# A nanobody against holo-[acyl-carrier-protein] synthase

The starting design is a nanobody that lays all three of its CDR loops against an arginine-rich face of holo-[acyl-carrier-protein] synthase.

Target sequence: MSVGIGLDLLDIDRLERALERRPHLAGRLFTDGEQAYAARRARPGQHLAARFCAKEAVTKALALDVFRPLEIEVRGGGSAEVGIMLSGEAARIAAERHLDVRVSLTHTPTTAGAVAIAHEVPAG

Starting nanobody: QVQLQESGGGLVQAGGSLRLSCTTSGFTDEIFAVSWFRQAPGEEREFVGAIMVLSDRTYYADSVKGRFTISRDNAKNTFYLQMNSLKTEDTAVYYCAASTDVDINPRRSGPYDYWGQGTQVTVSS

Computed backbone of the complex, before any changes:
């Protein structure tokens, strides 16, 4: 099977304004771990925006029909290696298709981005 | 408390173009997805395309890919469906719909919380 790829970009201010207007939105888009990580950073919205981009990039790379952001958790960051933990339907689909995902996240002062690659892993 | 109004429908010859508008009002900050559907007489409602509001990620039915484009204008609270290379089978009433759920499947007719009244598009040969 061929490699899947996904890319996403997001204006950081766009996410920050959405989170300010909707006090429960962060919990609908990000896991507690992702929120805790971002809260320890100087600009939490920058890190949340990059994680949102990672969730979208993974959705594209796996060709998922539904965006399920809480099932696609970004783990690590800073000095720790960044990875993806899948759960729920996203995990079931990736396992069924024998796919694993890798991501890289980045940002400028105004824009966050992420790329995801879905690649075949050996059965069994 | 979101209201949707479609406009821009009409009669157009095959091969022509038409742009539909979906103007939103009310508590529009709660919208996460806007989708376009169409329904021809005697047929079930069919997904046309959608845009996820936060990311601007778009989705299209195979029958319209490459011919239709969804865009938005945040300053006017308006979503557009640009329809090019129209065919007679594109004749239908076109609806826009909006969802406030982040876990929406944009390709399904539900669950969408809000619907417009529809606008007729007729493509003549």
């Amino acid at each position: 099977m061929s490699v899947g790829i996904g890319l996403d970009l997001l204006d950081i201010d766009r996410l920050e304004r959405a989170l300010e207007r909707r006090p429960h939105l962060a919990g609908r888009l990000f896991t507690d771990g992702e929120q805790a990580y971002a809260a320890r950073r100087a600009r939490p919205g920058q890190h949340l925006a990059a994680r949102f981009c990672a969730k979208e990039a993974v959705t594209k790379a796996l060709a998922l029909d539904v965006f399920r952001p809480l099932e696609i958790e970004v783990r690590g960051g800073g000095s720790a290696e960044v990875g993806i933990m899948l759960s729920g339907e996203a995990a079931r689909i990736a396992a069924e298709r024998h796919l694993d995902v890798r991501v890289s996240l980045t940002h400028t002062p105004t824009t966050a981005g992420a790329v995801a690659i879905a690649h075949e892993v050996p059965a069994g | 408390q979101v209201q949707l109004q479609e406009s821009g429908g009409g009669l157009v010859q095959a091969g022509g173009s038409l742009r539909l508008s979906c103007t939103t009002s009310g508590f529009t900050d709660e919208i996460f997805a806007v989708s376009w559907f169409r329904q021809a007489p005697g047929e079930e409602r069919e997904f046309v395309g959608a845009i996820m509001v936060l990311s601007d990620r778009t989705y299209y039915a195979d029958s319209v890919k490459g011919r239709f484009t969804i865009s938005r204008d945040n300053a006017k609270n308006t979503f557009y469906l640009q329809m090019n290379s129209l065919k007679t089978e594109d004749t239908a009433v076109y609806y826009c719909a909006a969802s406030t759920d982040v876990d929406i499947n944009p390709r399904r007719s539900g669950p969408y919380d809000y619907w417009g009244q529809g606008t007729q598009v007729t493509v003549s040969s």

Numbering is sequential along each chain and follows no antibody scheme. Residues belong to the binder unless assigned to the target. All structures and binding effects here are computed, not measured.

In CDR1, D29 forms a salt bridge with target R21, while E30 and F32 lie against target R22. In CDR2, L54 rests on target R14 and F52, D56 pairs with target R14, and R57 with target E56. In CDR3, V102 leans on target R28 and L29, and N105 on target V66. Each trial mutates the template, meaning the best design so far.

## Charged and nonpolar contacts across the loops

Trial 1 makes R57->E + V102->D, and under this pair the predicted affinity moves downward. In the template, R57 pairs with target E56 and V102 sits against target R28 and L29. The variant cannot be placed reliably. Burying a carboxylate beside a leucine may be costly, but the two effects cannot be separated.

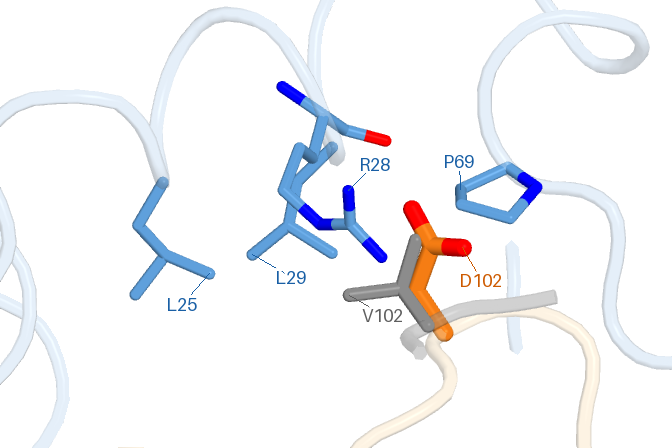
V102->D beside target L25, R28, L29 and P69, with the old side chain in gray, the new one in orange and target residues in blue. Here and below, any dashes link polar atoms that lie close in one sampled model; the discussion ignores those that don't recur across predictions.

Versus the template, the D56->K variant of trial 2 is probably the weaker binder. Aspartate forms a salt bridge with target R14, and lysine would face that arginine with a like charge. Repulsion is a reasonable inference, although the variant's geometry is uncertain.

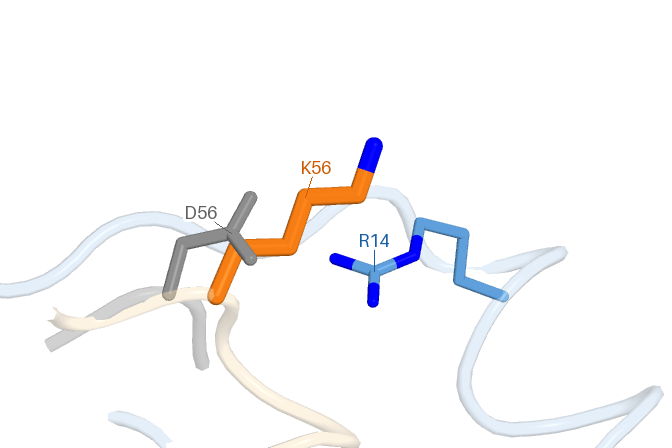
D56->K beside target R14.

When introduced in trial 3, R57->D has essentially no effect on predicted binding. Arginine pairs with target E56 but lies near the positive target K60. Aspartate reverses this, pairing with target K60 but approaching the negative target D8 and E56, while Y59 gains a hydrogen bond to target E56. Either charge seems to bring both attraction and repulsion, and the template stays as it is.

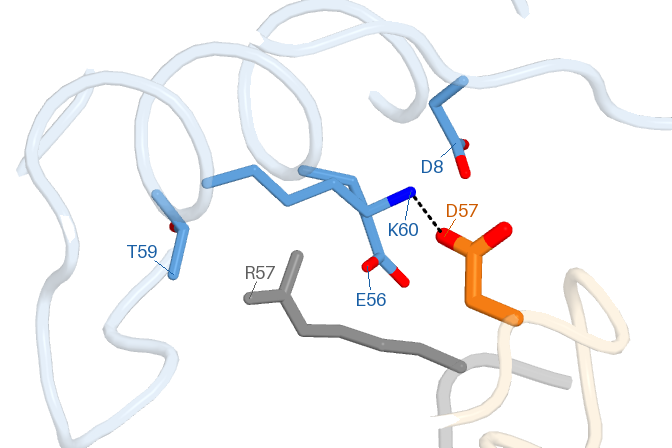
R57->D among target D8, E56, T59 and K60.

Under D29->W + I104->A, in trial 4, the modelled affinity falls. Tryptophan cannot reproduce the salt bridge from D29 to target R21, and alanine shortens a CDR3 side chain that only grazes target V66. No dependable structure shows which change matters more.

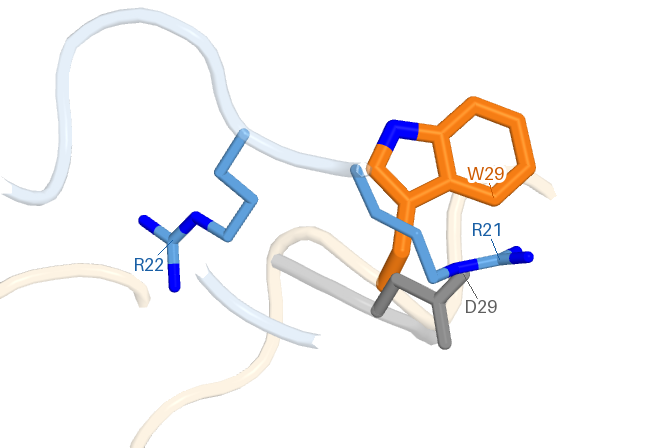
D29->W next to target R21 and R22.

The L54->R variant of trial 5 is expected to bind more weakly than the template. Leucine lies against target R14 and F52, with a backbone hydrogen bond to the former. The new contacts are uncertain, but a long cation probably suits neither the nonpolar surface nor the neighbouring arginine.

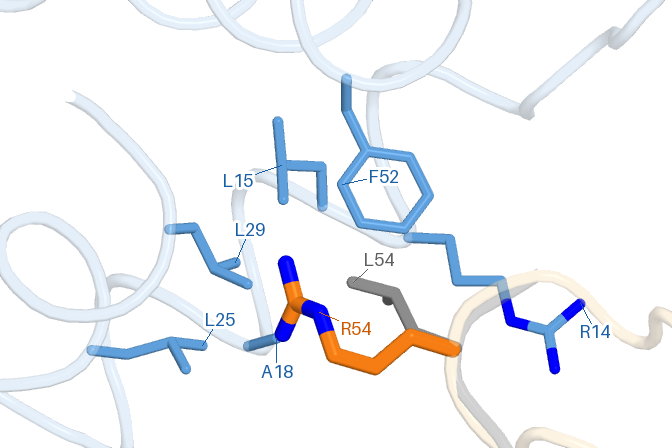
L54->R laid onto the template's pose, with target R14, L15, A18 and F52 among the residues drawn.

Introduced in trial 6, R57->N improves predicted binding. Asparagine gives up the salt bridge to target E56 but hydrogen-bonds to both target E56 and K60, still resting against the lysine. A neutral amide can apparently serve both charges without repelling either. Elsewhere, M52 settles against target F67 and E30 eases away from target R22. This variant becomes the template.

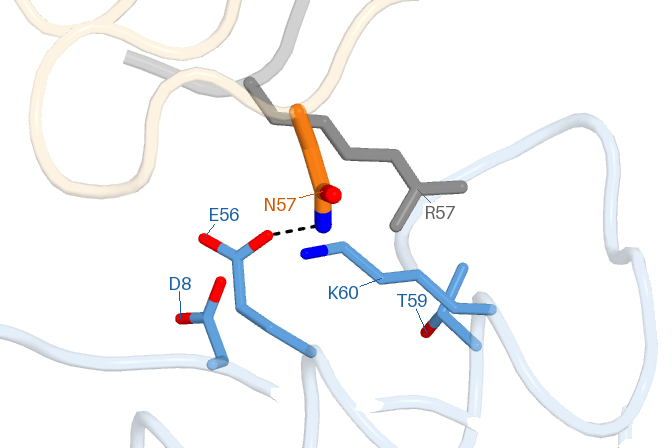
R57->N among target D8, E56, T59 and K60.

## CDR3 and its neighbours

Under D103->V, in trial 7, the predicted affinity moves sharply upward. Aspartate only skims target F67 and P69, and valine extends this light contact to target V66 and R68. E30 also regains its packing against target R22, with a backbone hydrogen bond. These small shifts hardly explain so large a gain, though removing a charge from beside nonpolar side chains may lower the cost of shedding water. V103 is carried forward.

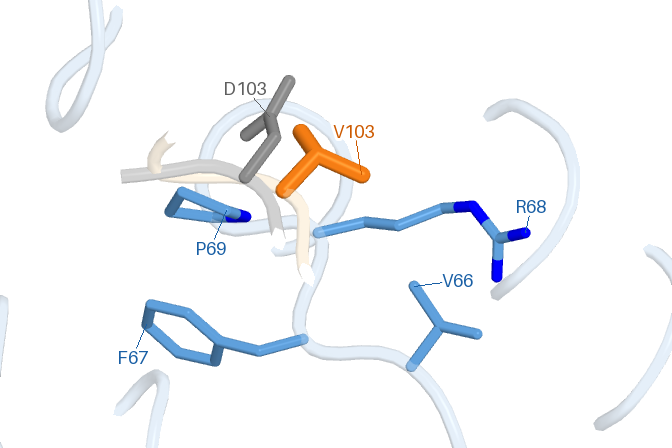
D103->V along target V66, F67, R68 and P69.

Versus this new template, the D101->G + V102->L variant of trial 8 is predicted to be much the weaker binder. Glycine removes a salt bridge to target R28 and may loosen the loop, while leucine adds bulk where valine meets target R28 and L29. Either could be responsible, and the bound arrangement remains unresolved.

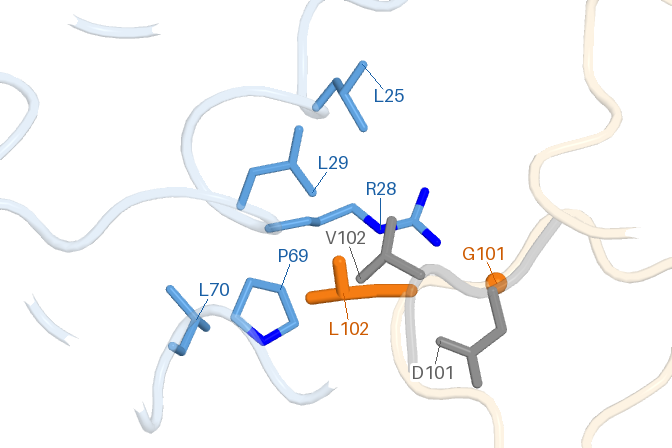
D101->G + V102->L near target L25, R28, L29, P69 and L70.

In trial 9, V102->I alone severely impairs modelled binding. Isoleucine keeps valine's contact with target L29 but loses that with target R28. CDR1 is affected too: F32 shifts from target L29 to target L25, and E30 lets go of target R22. So large a response to one extra carbon suggests a site with little spare room.

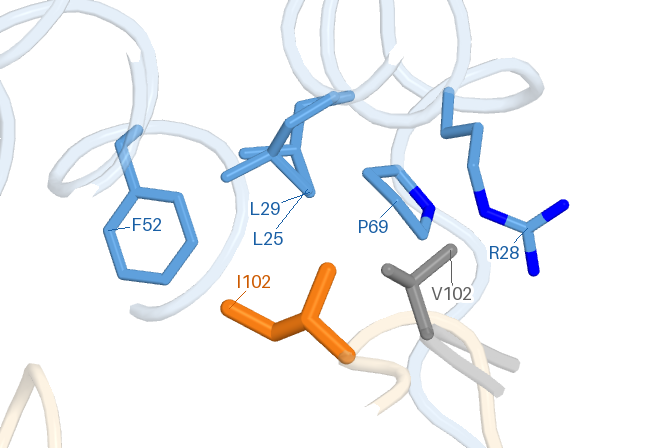
V102->I with target L25, R28, L29, F52 and P69.

Trial 10 combines N57->T + V102->T, and the computed affinity rises. T57 retains the template's hydrogen bonds to target D8 and E56 and still lies against target K60, though without a hydrogen bond to it. T102, nearly valine's shape, keeps the contacts with target R28 and L29. The contacts do not explain the gain, and neither mutation can be credited alone. Both enter the template.

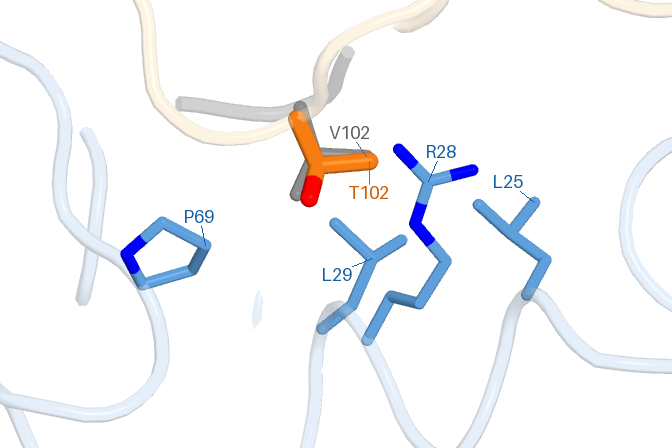
V102->T with target L25, R28, L29 and P69.

## CDR2 and CDR1 along the helix bearing target R14

Against the template, the V53->W variant of trial 11 is expected to be a far weaker binder. Both side chains make only glancing contact with target R14, so the large ring adds no useful packing, and E30 loses a salt bridge to target R22. The bulk may disturb the binder's own loops, but the local contacts do not show this.

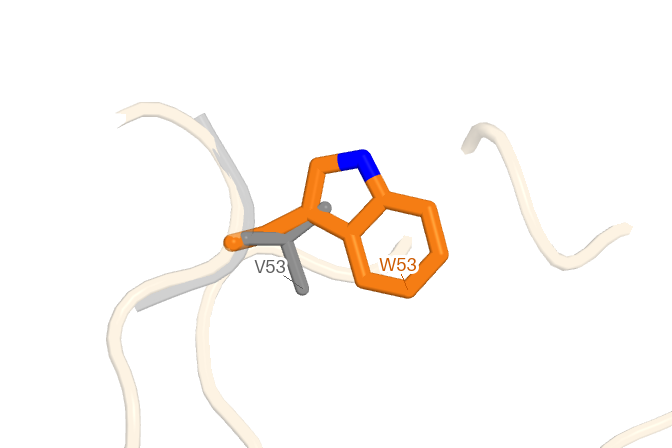
V53->W, with no target residue close enough to be drawn.

When introduced in trial 12, L54->Y greatly impairs predicted binding. Leucine rests on target F52, and tyrosine spreads over target L10, R14 and A18 as well. However, the backbone hydrogen bond to target R14 disappears, along with the links from D56 to target R14, T57 to target E56 and E30 to target R22. The ring seems to gain contact by displacing polar partners.

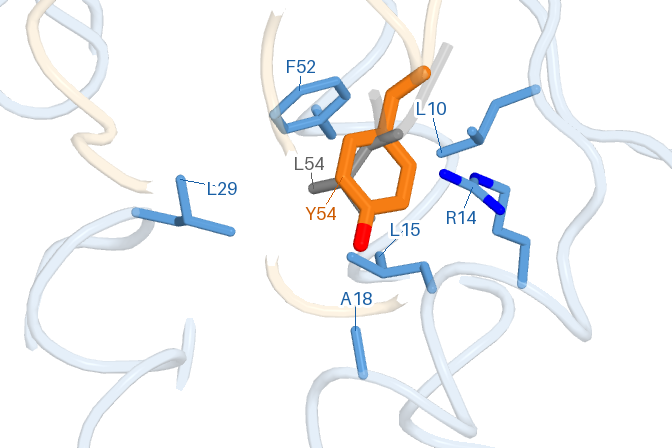
L54->Y among target L10, R14, L15, A18, L29 and F52.

Under D29->T + L54->Y, in trial 13, the modelled affinity drops steeply. Tyrosine makes the same contacts as before, and the same polar links are lost. Threonine forfeits the salt bridge to target R21 and just brushes target R22. E30 takes up target R21 and A18, and the T28 backbone bonds to target R22, but this rearrangement evidently does not offset the tyrosine.

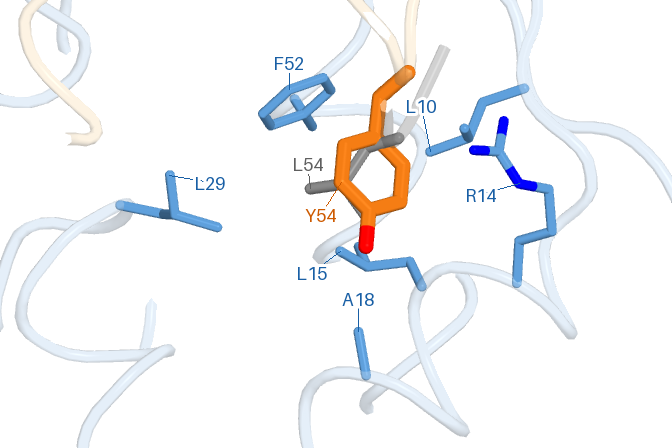
L54->Y in the double mutant, among target L10, R14, L15, A18, L29 and F52.

The I31->F + L54->N variant of trial 14 is predicted to bind far less well than the template. Asparagine replaces the nonpolar side chain that meets target F52, and phenylalanine enlarges one that scarcely reaches target R22. Lost hydrophobic contact and crowding in CDR1 are both plausible, with no trustworthy structure to decide between them.

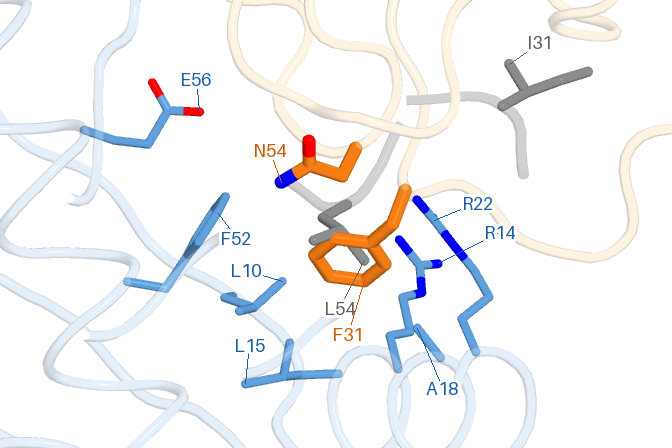
I31->F + L54->N, with target residues including R14, L15, R22 and F52.

## The rim of the interface

Introduced in trial 15, V103->Y strongly impairs computed binding. Valine's light touch along target V66 to P69 gives way to firmer packing against target R68 and P69, and R107 gains a salt bridge with target D65. Added contacts do not account for the loss. With aspartate also ranked well below valine, the position appears to prefer a small nonpolar group.

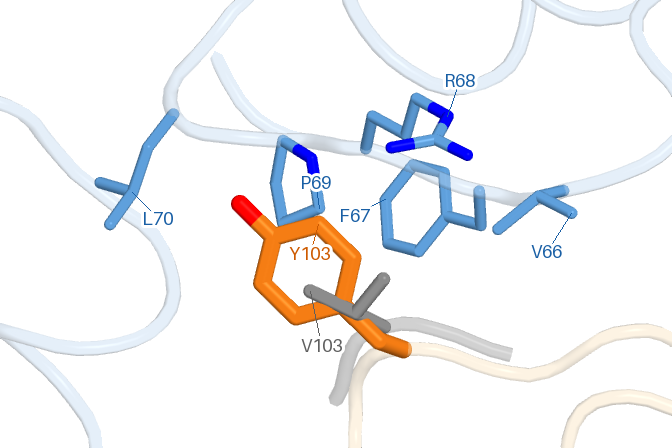
V103->Y along target V66, F67, R68, P69 and L70.

Under I31->Q, in trial 16, the predicted affinity moves far downward. Isoleucine's marginal contact with target R22 is lost, and glutamine finds no lasting partner on the target. E30 loses its salt bridge to target R22, although L54 gains contact with target R14 and L15. Isoleucine may act mainly by supporting the shape of CDR1.

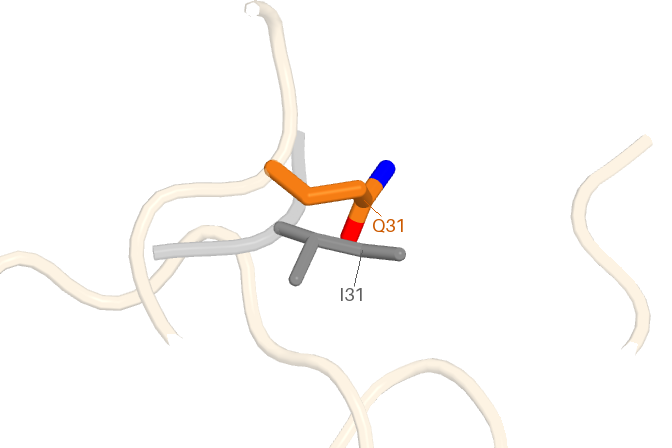
I31->Q, with no target residue near enough to appear.

Versus the template, the S109->P + P111->S variant of trial 17 is probably the stronger binder in the model. Neither CDR3 position holds a contact with the target before or after, and the salt bridges from D29 to target R21 and from E30 to target R22 are lost. The contacts therefore leave the gain unexplained, though moving the proline may favor the loop's bound shape. Both mutations are kept.

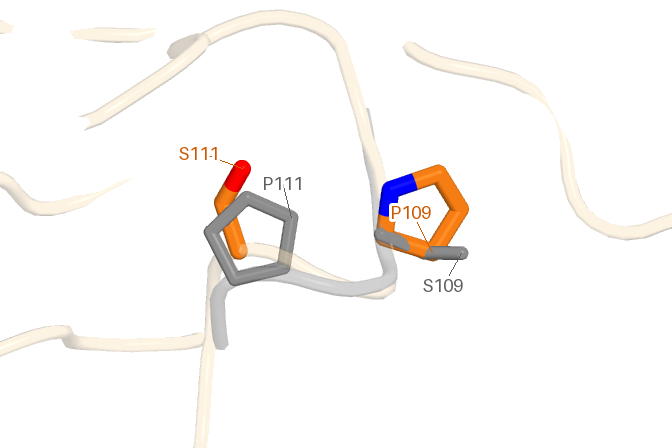
S109->P + P111->S, with no target residue close enough to be drawn.

## The whole interface

The best design overall is that of trial 17. It carries R57->T + V102->T + D103->V + S109->P + P111->S and is predicted to bind far better than the start.

Final nanobody: QVQLQESGGGLVQAGGSLRLSCTTSGFTDEIFAVSWFRQAPGEEREFVGAIMVLSDTTYYADSVKGRFTISRDNAKNTFYLQMNSLKTEDTAVYYCAASTDTVINPRRPGSYDYWGQGTQVTVSS

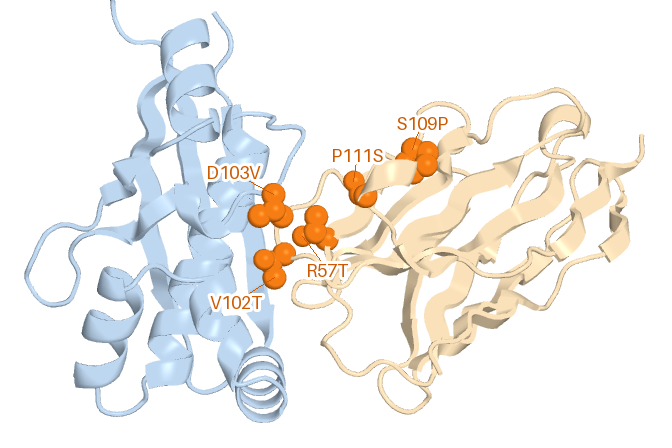
The final complex, with the target in pale blue, the binder in pale orange and side chains that differ from the start as orange spheres.

The predictions favor acidic side chains opposite the target's arginines. In the final model D56 pairs with target R14, while the CDR1 acids have changed partners, D29 meeting target R22 and R28 and E30 meeting target R21. The mixed charges of target D8, E56 and K60 are better served by a neutral polar residue, and T57 now hydrogen-bonds to all three.

Between these polar sites, F32, M52 and L54 cover target L15, L29, F52 and F67. The predictions favor leucine at 54, a compact branched residue such as threonine or valine at 102, and valine at 103. At the margins they favor keeping I31 and V53, and pairing P109 with S111. They disfavor a positive charge at 54 or 56, anything larger than valine at 102, and aromatic rings at 53, 54 or 103, even where a ring touches more of the target.